Designing a small binder for MraZ

MraZ, a transcriptional regulator, here from Nitrospira sp., poses a problem of mixed chemistry. The site combines greasy methionines and leucines with charged arginines, glutamates and aspartates, spread over helices, strands and loops. A binder has to cover the nonpolar surface without stranding the charges beside it.

The target sequence is: MFAGEHLCKVDEKGRFLIPSPLREQFQAEGNQVMFLKNTEQTLWMYSAKEWEKVLERTRATLDEDQSRLFMHHVMAQAGASDIDKTGRVLIPSRLRKLVPMDDDQEIYLVGMYHRLEIWGPSEWRRYLTRNEDRVEQDMAKIQNLL

The starting design, a 69-residue minibinder, is: SANPYSYLERMFKDDEEFMRLYREMMEEKAAMPPDDHDDEDSPYGKALARFLTRAFEAWDKSLAEEKKQ

Folding the sequences together gives this model.
Amino acid sequence: MFAGEHLCKVDEKGRFLIPSPLREQFQAEGNQVMFLKNTEQTLWMYSAKEWEKVLERTRATLDEDQSRLFMHHVMAQAGASDIDKTGRVLIPSRLRKLVPMDDDQEIYLVGMYHRLEIWGPSEWRRYLTRNEDRVEQDMAKIQNLL
Amino acid sequence: SANPYSYLERMFKDDEEFMRLYREMMEEKAAMPPDDHDDEDSPYGKALARFLTRAFEAWDKSLAEEKKQ
């Protein structure tokens, strides 16, 4: 399970160090990660083990037409990357362009249980503040369940 | 050891063409420095593209066969 917000520096080649709270889990779950394009200028990042579960669920759930869409729009645009011995991974260059980074070359990794989301810091802050009145209503409902 | 393609490798291990392309992809990856794996025009990048094309065909065909059982 992945949780929390983690600010990471991205080096000149497009690599970042997996945050230490998450590093052992990613390394125990395989020697590679899978990056996926998301629709909102973000990427999703899965461990190899979690990516296997995605493929299993896809096969069990999708019909033939949906499976074709998955292969053409998700799998074909995905990019695998090795976890090096120090715990760094490269964001593939074709996917890296989707994450707008400021001059500081920073990203947020946001834990979403079975995956991480990768955001530019400005985009993440804008997301959190967008439609604050609607967010406030929804959060009040959620908090009543806590 | 798990990698993002391990599930496909196990599922399609009896598909001779899939396995040939999978092995070629893995061999080309091993023959290149990790910093060069991002180049889609490299031998590894081209081998990966061929493998993914076959993986899509194998995946789609296998779903059609399961539907007929």
């Amino acid at each position: 399970m992945f949780a929390g917000e983690h600010l990471c520096k991205v080096d000149e080649k497009g690599r970042f160090l997996i945050p230490s709270p998450l590093r052992e889990q990613f390394q125990a779950e395989g020697n590679q990660v899978m990056f996926l394009k998301n629709t909102e200028q973000t990427l999703w990042m899965y461990s190899a083990k979690e990516w296997e579960k995605v493929l299993e669920r896809t096969r069990a759930t999708l019909d033939e037409d949906q499976s074709r869409l998955f292969m053409h729009h998700v799998m074909a645009q995905a990019g695998a990357s090795d976890i090096d011995k120090t715990g760094r991974v490269l964001i593939p260059s074709r996917l890296r362009k989707l994450v707008p980074m400021d001059d500081d070359q920073e990203i947020y990794l946001v834990g979403m249980y079975h995956r991480l989301e990768i955001w530019g810091p400005s985009e993440w802050r804008r997301y959190l503040t967008r439609n604050e009145d609607r967010v406030e209503q929804d959060m009040a409902k959620i908090q009543n369940l806590l | 050891s798990a990698n993002p393609y391990s599930y496909l490798e196990r599922m399609f291990k009896d598909d001779e063409e899939f396995m040939r392309l999978y092995r070629e992809m893995m061999e080309e990856k091993a023959a290149m420095p990790p910093d060069d794996h991002d180049d889609e025009d490299s031998p590894y990048g081209k081998a990966l593209a061929r493998f993914l094309t076959r993986a899509f065909e194998a995946w789609d065909k296998s779903l059609a066969e399961e539907k007929k059982q």

All structures and effects here are computed, not measured: each verdict comes from comparing the scores of predicted interfaces. Every design is made from, and judged against, the best one so far, called the template. Mutations always refer to the binder.

1. What does Y5S/F56L do? Y5, in the binder's first helix, rests on target M34, M75 and A80, while F56, in its third helix, lies against target M71 and H72. Prediction: the pair is computed to be strongly unfavorable. The model can no longer place the binder with confidence. Losing two aromatic rings may leave too little nonpolar contact, though neither mutation can be blamed individually.

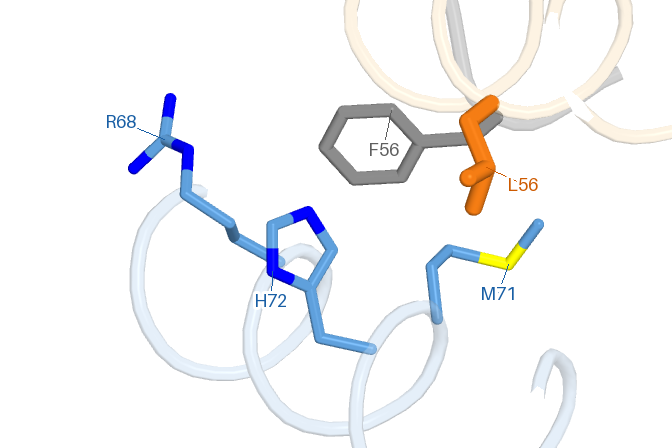
F56L overlaid on the template's pose near target R68, M71 and H72, with the old side chain gray, the new one orange and target residues blue. Throughout, dashed lines are the polar contacts of just the one model drawn; the text goes by what most predictions agree on, which may be fewer bonds.

2. How does M11L/K29E fare? Binder M11, in helix 1, leans on target R59, and binder K29, in helix 2, forms a salt bridge with target D82. Prediction: this design is inferior by the score, and its position on the target is uncertain. Putting a carboxylate opposite D82 would turn attraction into repulsion, a plausible cause, although M11 changes too.

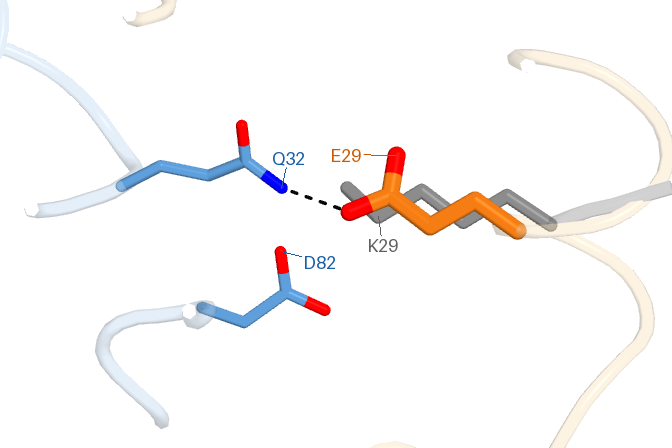
K29E with target Q32 and D82.

3. What happens with F56I alone? The phenylalanine it replaces touches target M71 and H72. Prediction: the mutation is expected to help, and this design becomes the template. Isoleucine keeps both partners, so the contacts do not explain the gain. A smaller, nonaromatic side chain may simply fit more comfortably against this target helix.

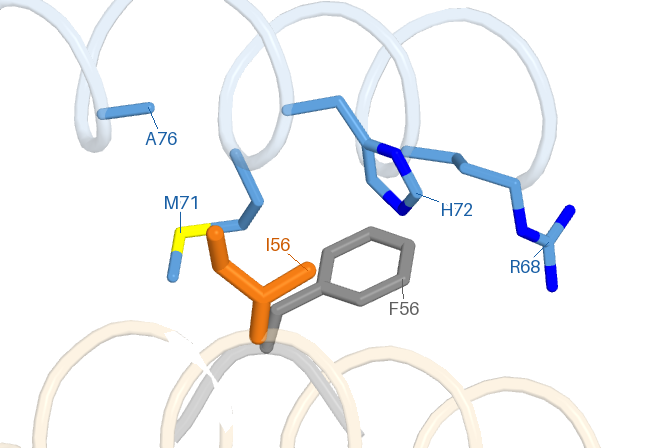
F56I with target R68, M71, H72 and A76.

4. What is the effect of W59Y? Binder W59, in helix 3, spreads across target T58, R59 and M71. Prediction: the swap is expected to reduce affinity. Tyrosine still reaches R59 and M71 but misses T58, and farther away binder P4 loses touch with target A48. The broad double ring of tryptophan probably covers this patch in a way that a single ring cannot.

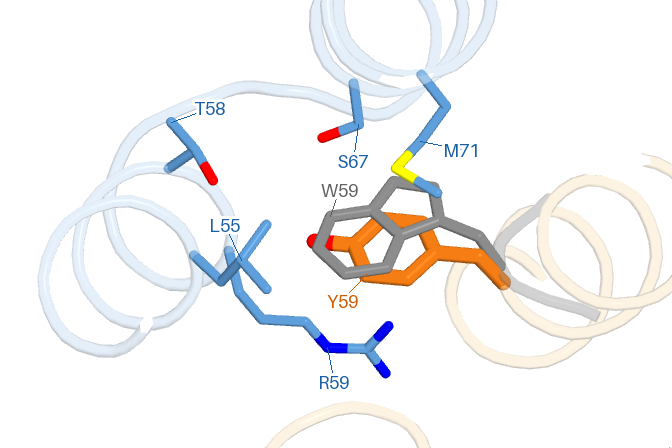
W59Y with target L55, T58, R59, S67 and M71.

5. Where does R10E/D35N lead? Both original residues make salt bridges: binder R10, in helix 1, with target E52, and binder D35, in a loop, with target K13 and R15. Prediction: the combination is computed to be unfavorable. The new glutamate finds no lasting partner, and the asparagine only grazes K13 and R15. Placing a negative charge near E52 may be the costly step, but this design cannot separate the two changes.

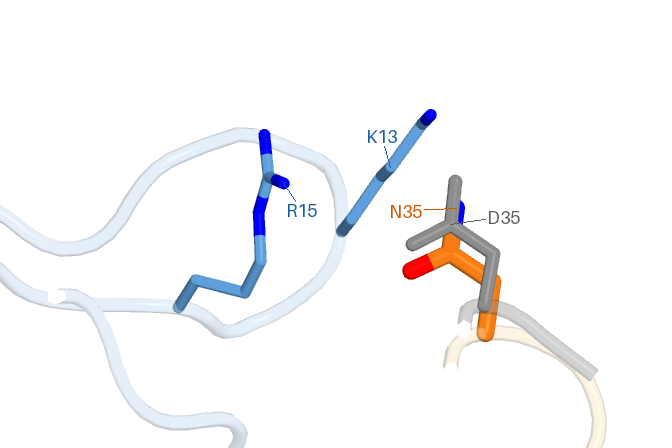
D35N with target K13 and R15.

6. What about A55K? Binder A55 sits in helix 3 and has no consistent contact with the target. Prediction: the mutation is expected to hurt badly, and no reliable binding arrangement emerges. Target L55, M71 and M75 are nearby, so a long, charged side chain may crowd a nonpolar space or disturb the binder's own packing. A residue can matter without touching the target.

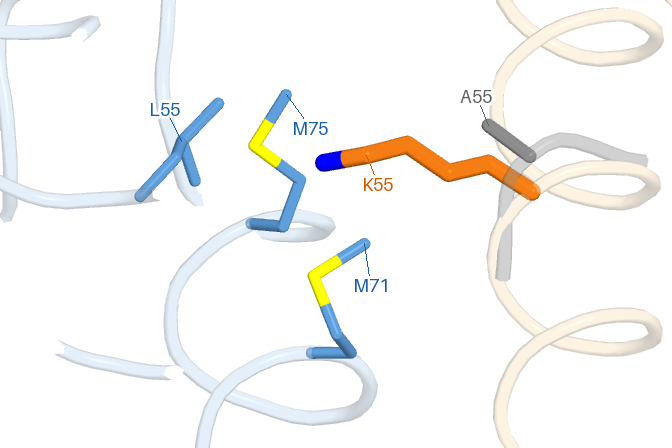
A55K overlaid on the template's pose, with target L55, M71 and M75.

7. How does P4H/R10N compare? Binder P4, in the N-terminal loop, nestles against target Q32, M34, A48 and A80 and makes a backbone hydrogen bond to target W51. Binder R10 pairs with target E52. Prediction: the design is inferior by the score. Histidine hydrogen-bonds to target Q32 and the M34 backbone and also touches V33 and W51. However, the asparagine has no regular partner, and binder Y5 slips off M34. The lost salt bridge is a shared feature with design 5 and may outweigh the new hydrogen bonds.

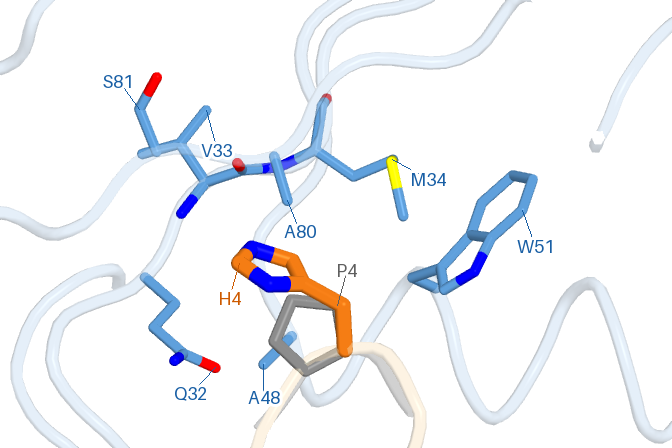
P4H with target Q32, V33, M34, A48, W51, A80 and S81.

8. What follows from N3Q/Y5R? Binder N3, in the N-terminal loop, brushes target Q32, A48 and E52, while Y5 covers target M34, M75 and A80. Prediction: the pair is expected to reduce affinity sharply, with no dependable placement of the binder. Arginine's charge seems a poor match for two methionines and an alanine. Design 1 also replaces Y5 with a polar residue, but both designs carry a second mutation.

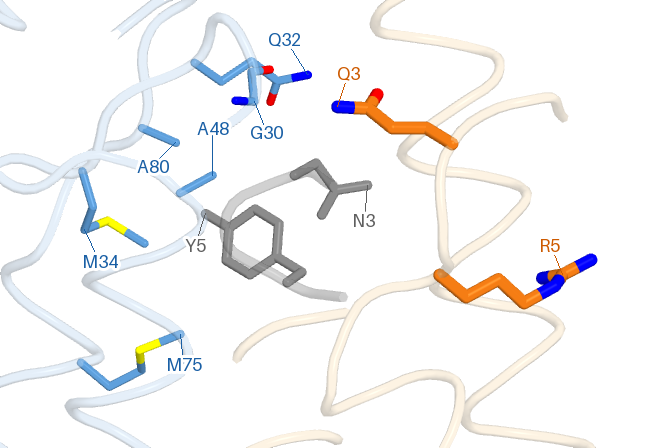
N3Q/Y5R overlaid on the template's pose, with target G30, Q32, M34, A48, M75 and A80.

9. What does M11L/I56K change? Binder M11 touches target R59, and binder I56 touches target M71 and H72. Prediction: the score is essentially unchanged, and the template stays. Leucine and lysine keep those same contacts, the lysine perhaps using the hydrocarbon part of its chain. Unless the two effects cancel, both positions have some latitude, which points toward K29E as the problem in design 2.

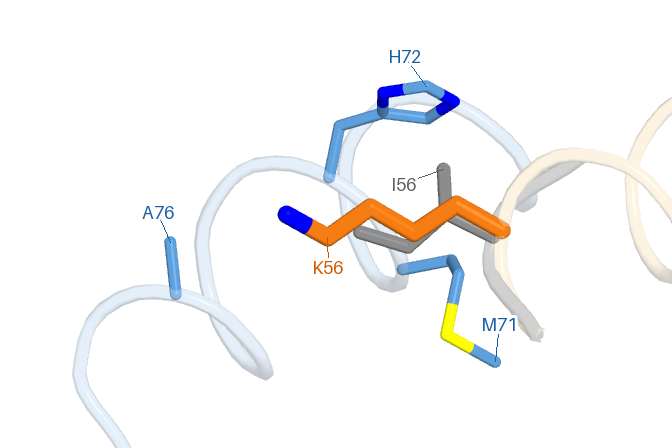
I56K with target M71, H72 and A76.

10. How does K29M/A55M turn out? Binder K29 supplies the salt bridge to target D82, while A55 has no persistent target partner. Prediction: this design is far inferior by the score, and the model cannot settle on a complex. Methionine cannot replace the charge at position 29, and it adds bulk at position 55. Either could be responsible, as designs 2 and 6 suggest.

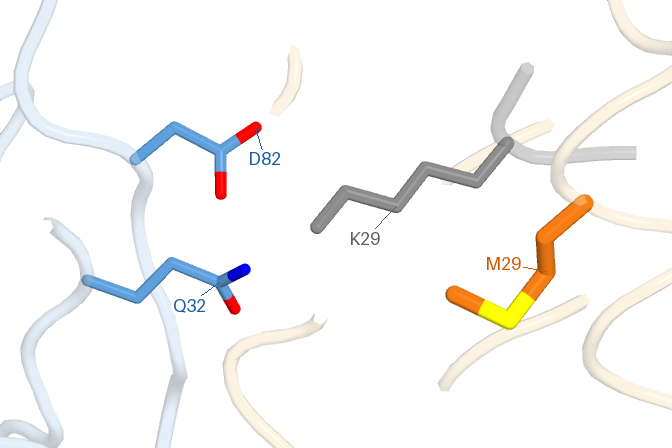
K29M overlaid on the template's pose, with target Q32 and D82.

11. What comes of D38L/L63N? Binder D38, in a loop, sits against target L90, P92 and S93, hydrogen-bonds to the side chain and backbone of S93, and forms a salt bridge with target R96. Binder L63, in helix 3, lies on target R59, E64 and S67. Prediction: the changes are computed to be highly unfavorable, leaving the binding geometry unresolved. Leucine cannot sustain the aspartate's polar network, and asparagine offers less nonpolar surface, so two separate anchors may weaken at once.

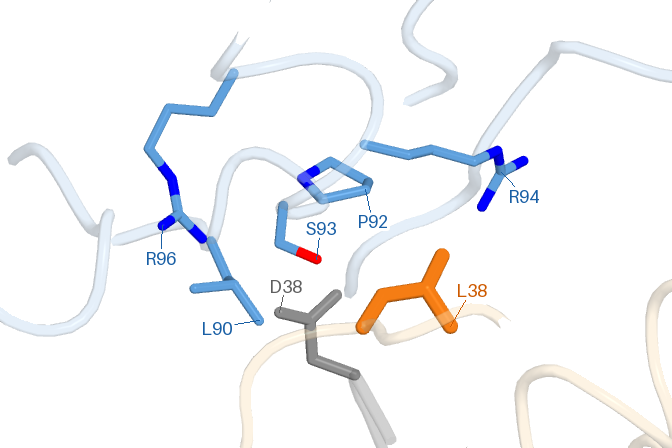
D38L with target L90, P92, S93, R94 and R96.

12. What does D35P do? This loop aspartate forms salt bridges with target K13 and R15. Prediction: the mutation is computed to be about neutral and is not kept. Proline makes no sustained target contact, so these bridges appear dispensable, perhaps because water competes for the charges. That makes R10E the likelier cause of the decline in design 5.

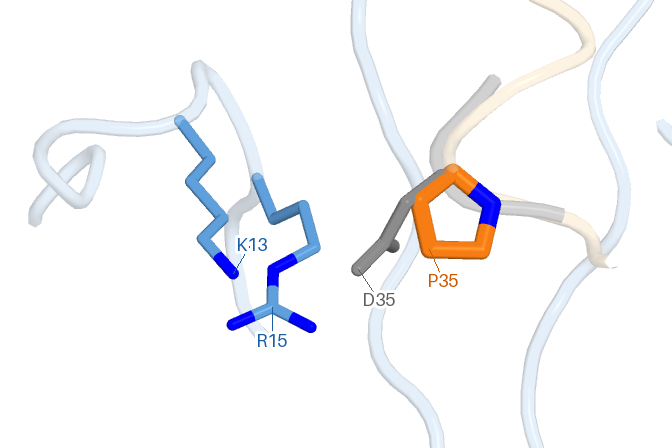
D35P with target K13 and R15.

13. And N3P? The binder's asparagine makes only glancing contact with target Q32, A48 and E52. Prediction: the mutation is expected to hurt considerably. Proline gains a backbone hydrogen bond to Q32 and rests on A48, but binder P4 loses its hydrogen bond to target W51, and binder W59 leaves target T58. Two consecutive prolines may stiffen the loop in a shape that shifts the rest of the binder.

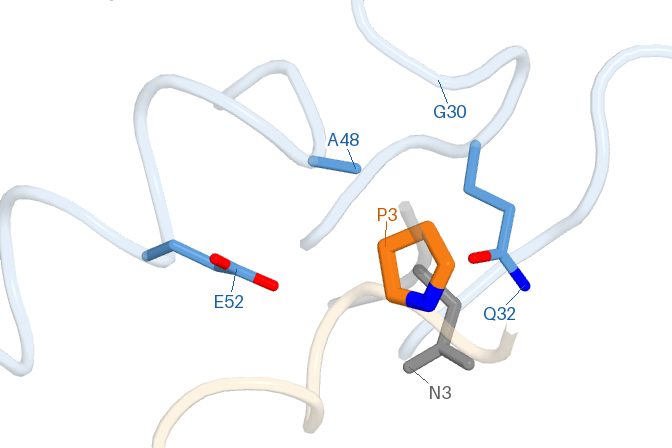
N3P with target G30, Q32, A48 and E52.

14. What is the result of A2K/P4V? Binder A2, in the N-terminal loop, skims target G30, A48 and E52. Binder P4 contacts target Q32, M34, A48 and A80, with a backbone hydrogen bond to W51. Prediction: the pair is expected to enhance affinity greatly, and it joins F56I in the template. Lysine lies along target A48 and K49, forms a salt bridge with E52, and makes a backbone-to-backbone hydrogen bond with N31. Valine touches target Q32, V33, M34 and A48 and hydrogen-bonds through its backbone to Q32. Binder N3 and D35 gain packing against target Q32 and K13, respectively, while binder Y5 loses M34. Added charge pairing and a snugger fit along the target strand probably help, but the credit belongs to the pair.

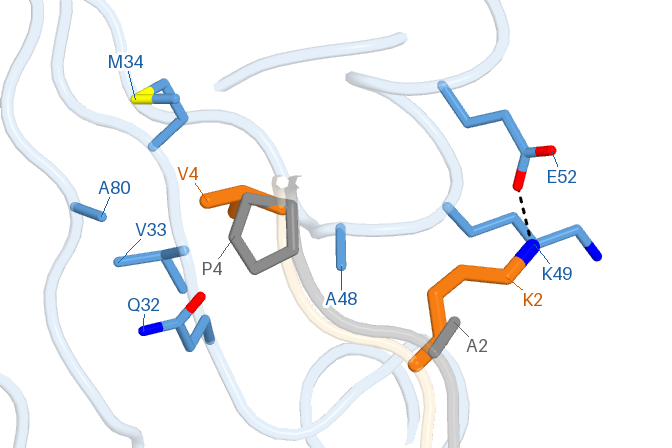
A2K/P4V with target Q32, V33, M34, A48, K49, E52 and A80.

15. How does Y7F/M32I perform? Binder Y7, in helix 1, lies across target E52, L55 and E56, while binder M32, in a loop, has no stable target contact. Prediction: the design is on a par with the template and is set aside. Phenylalanine keeps all three partners, suggesting that the hydroxyl adds little, and the new isoleucine remains unengaged. Binder I56 picks up target M71 and binder W59 gains a hydrogen bond to target S67, without a net benefit.

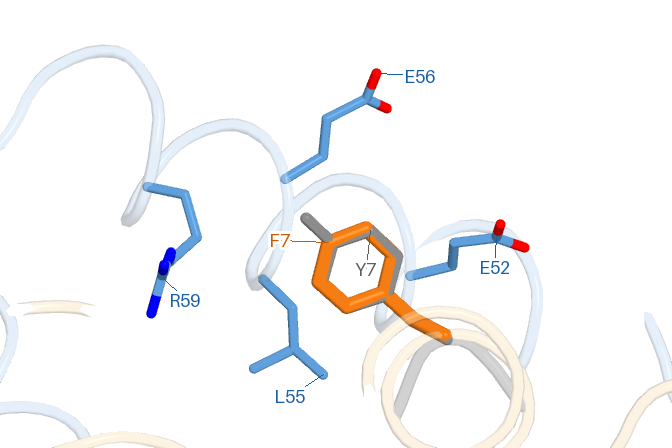
Y7F with target E52, L55, E56 and R59.

16. What happens with H37K/W59D? Binder H37, in a loop, lightly touches target D82. Binder W59 covers target T58, R59 and M71 and hydrogen-bonds to the S67 backbone. Prediction: the pair is computed to be very unfavorable, and the modelled complex becomes unreliable. Although each new charge has an opposite charge nearby, aspartate gives up the tryptophan's broad surface. Design 4 makes that the likelier cause, though H37K may contribute.

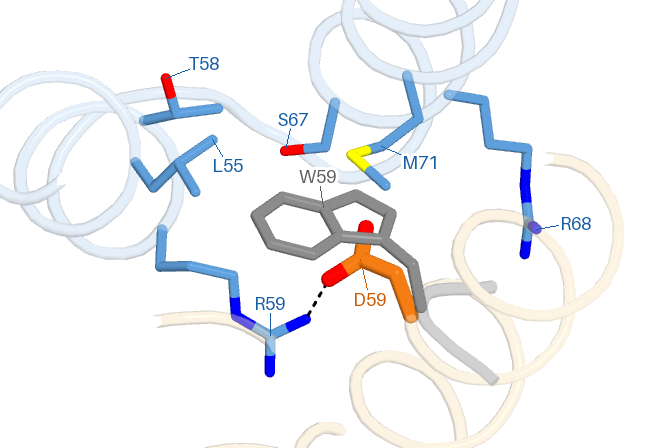
H37K/W59D's change at position 59, with target L55, T58, R59, S67, R68 and M71.

17. What is the effect of L8N? Binder L8, in helix 1, presses against target L55. Prediction: the mutation is expected to hurt, and the template stands. Asparagine hardly reaches L55. It is close to leucine in size, but its polar amide is probably a poor partner for this greasy surface.

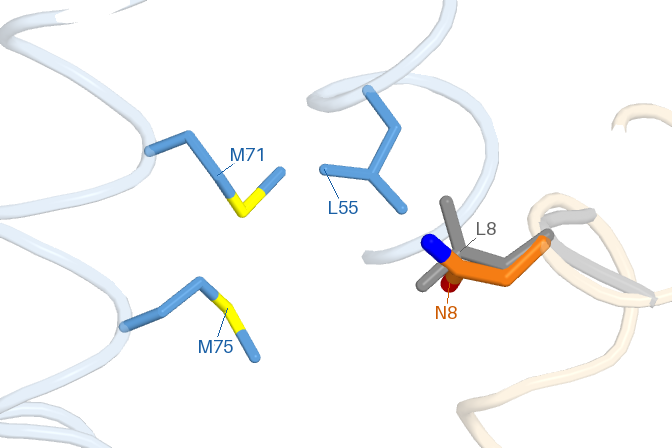
L8N with target L55, M71 and M75.

The best overall is design 14, carrying A2K/P4V/F56I. It is far superior to the starting design by the score, and its interface is predicted with confidence.

Its sequence is: SKNVYSYLERMFKDDEEFMRLYREMMEEKAAMPPDDHDDEDSPYGKALARFLTRAIEAWDKSLAEEKKQ

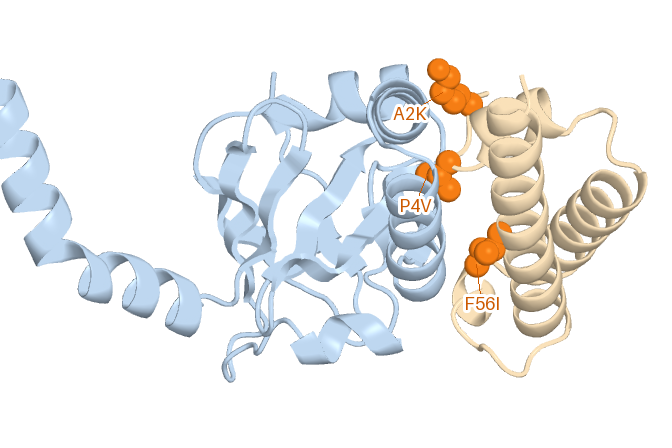
The final complex, with the target pale blue, the binder pale orange and the side chains that differ from the start as orange spheres.

So what does MraZ want from a binder? At the binder's N-terminus, the predictions favor lysine at position 2 together with valine at 4, reaching target E52 and fitting against N31 through M34. They favor nonpolar cover for the target's helices: leucine at binder position 8, tryptophan at 59, and isoleucine over phenylalanine at 56. A small alanine is preferred at 55, and either aromatic ring tested appears to serve at 7.

On the less direct evidence of paired mutations, the predictions also favor keeping binder R10 opposite target E52, binder K29 opposite target D82, and binder D38 beside target S93 and R96. The same goes for binder Y5 and L63, although Y5 has no firm target contact in the final model. Binder positions 11, 32 and 35 look more forgiving. The changes to avoid are proline at 3, lysine at 55, a polar residue at 8, a smaller side chain at 59, and probably any acid facing the target's own carboxylates.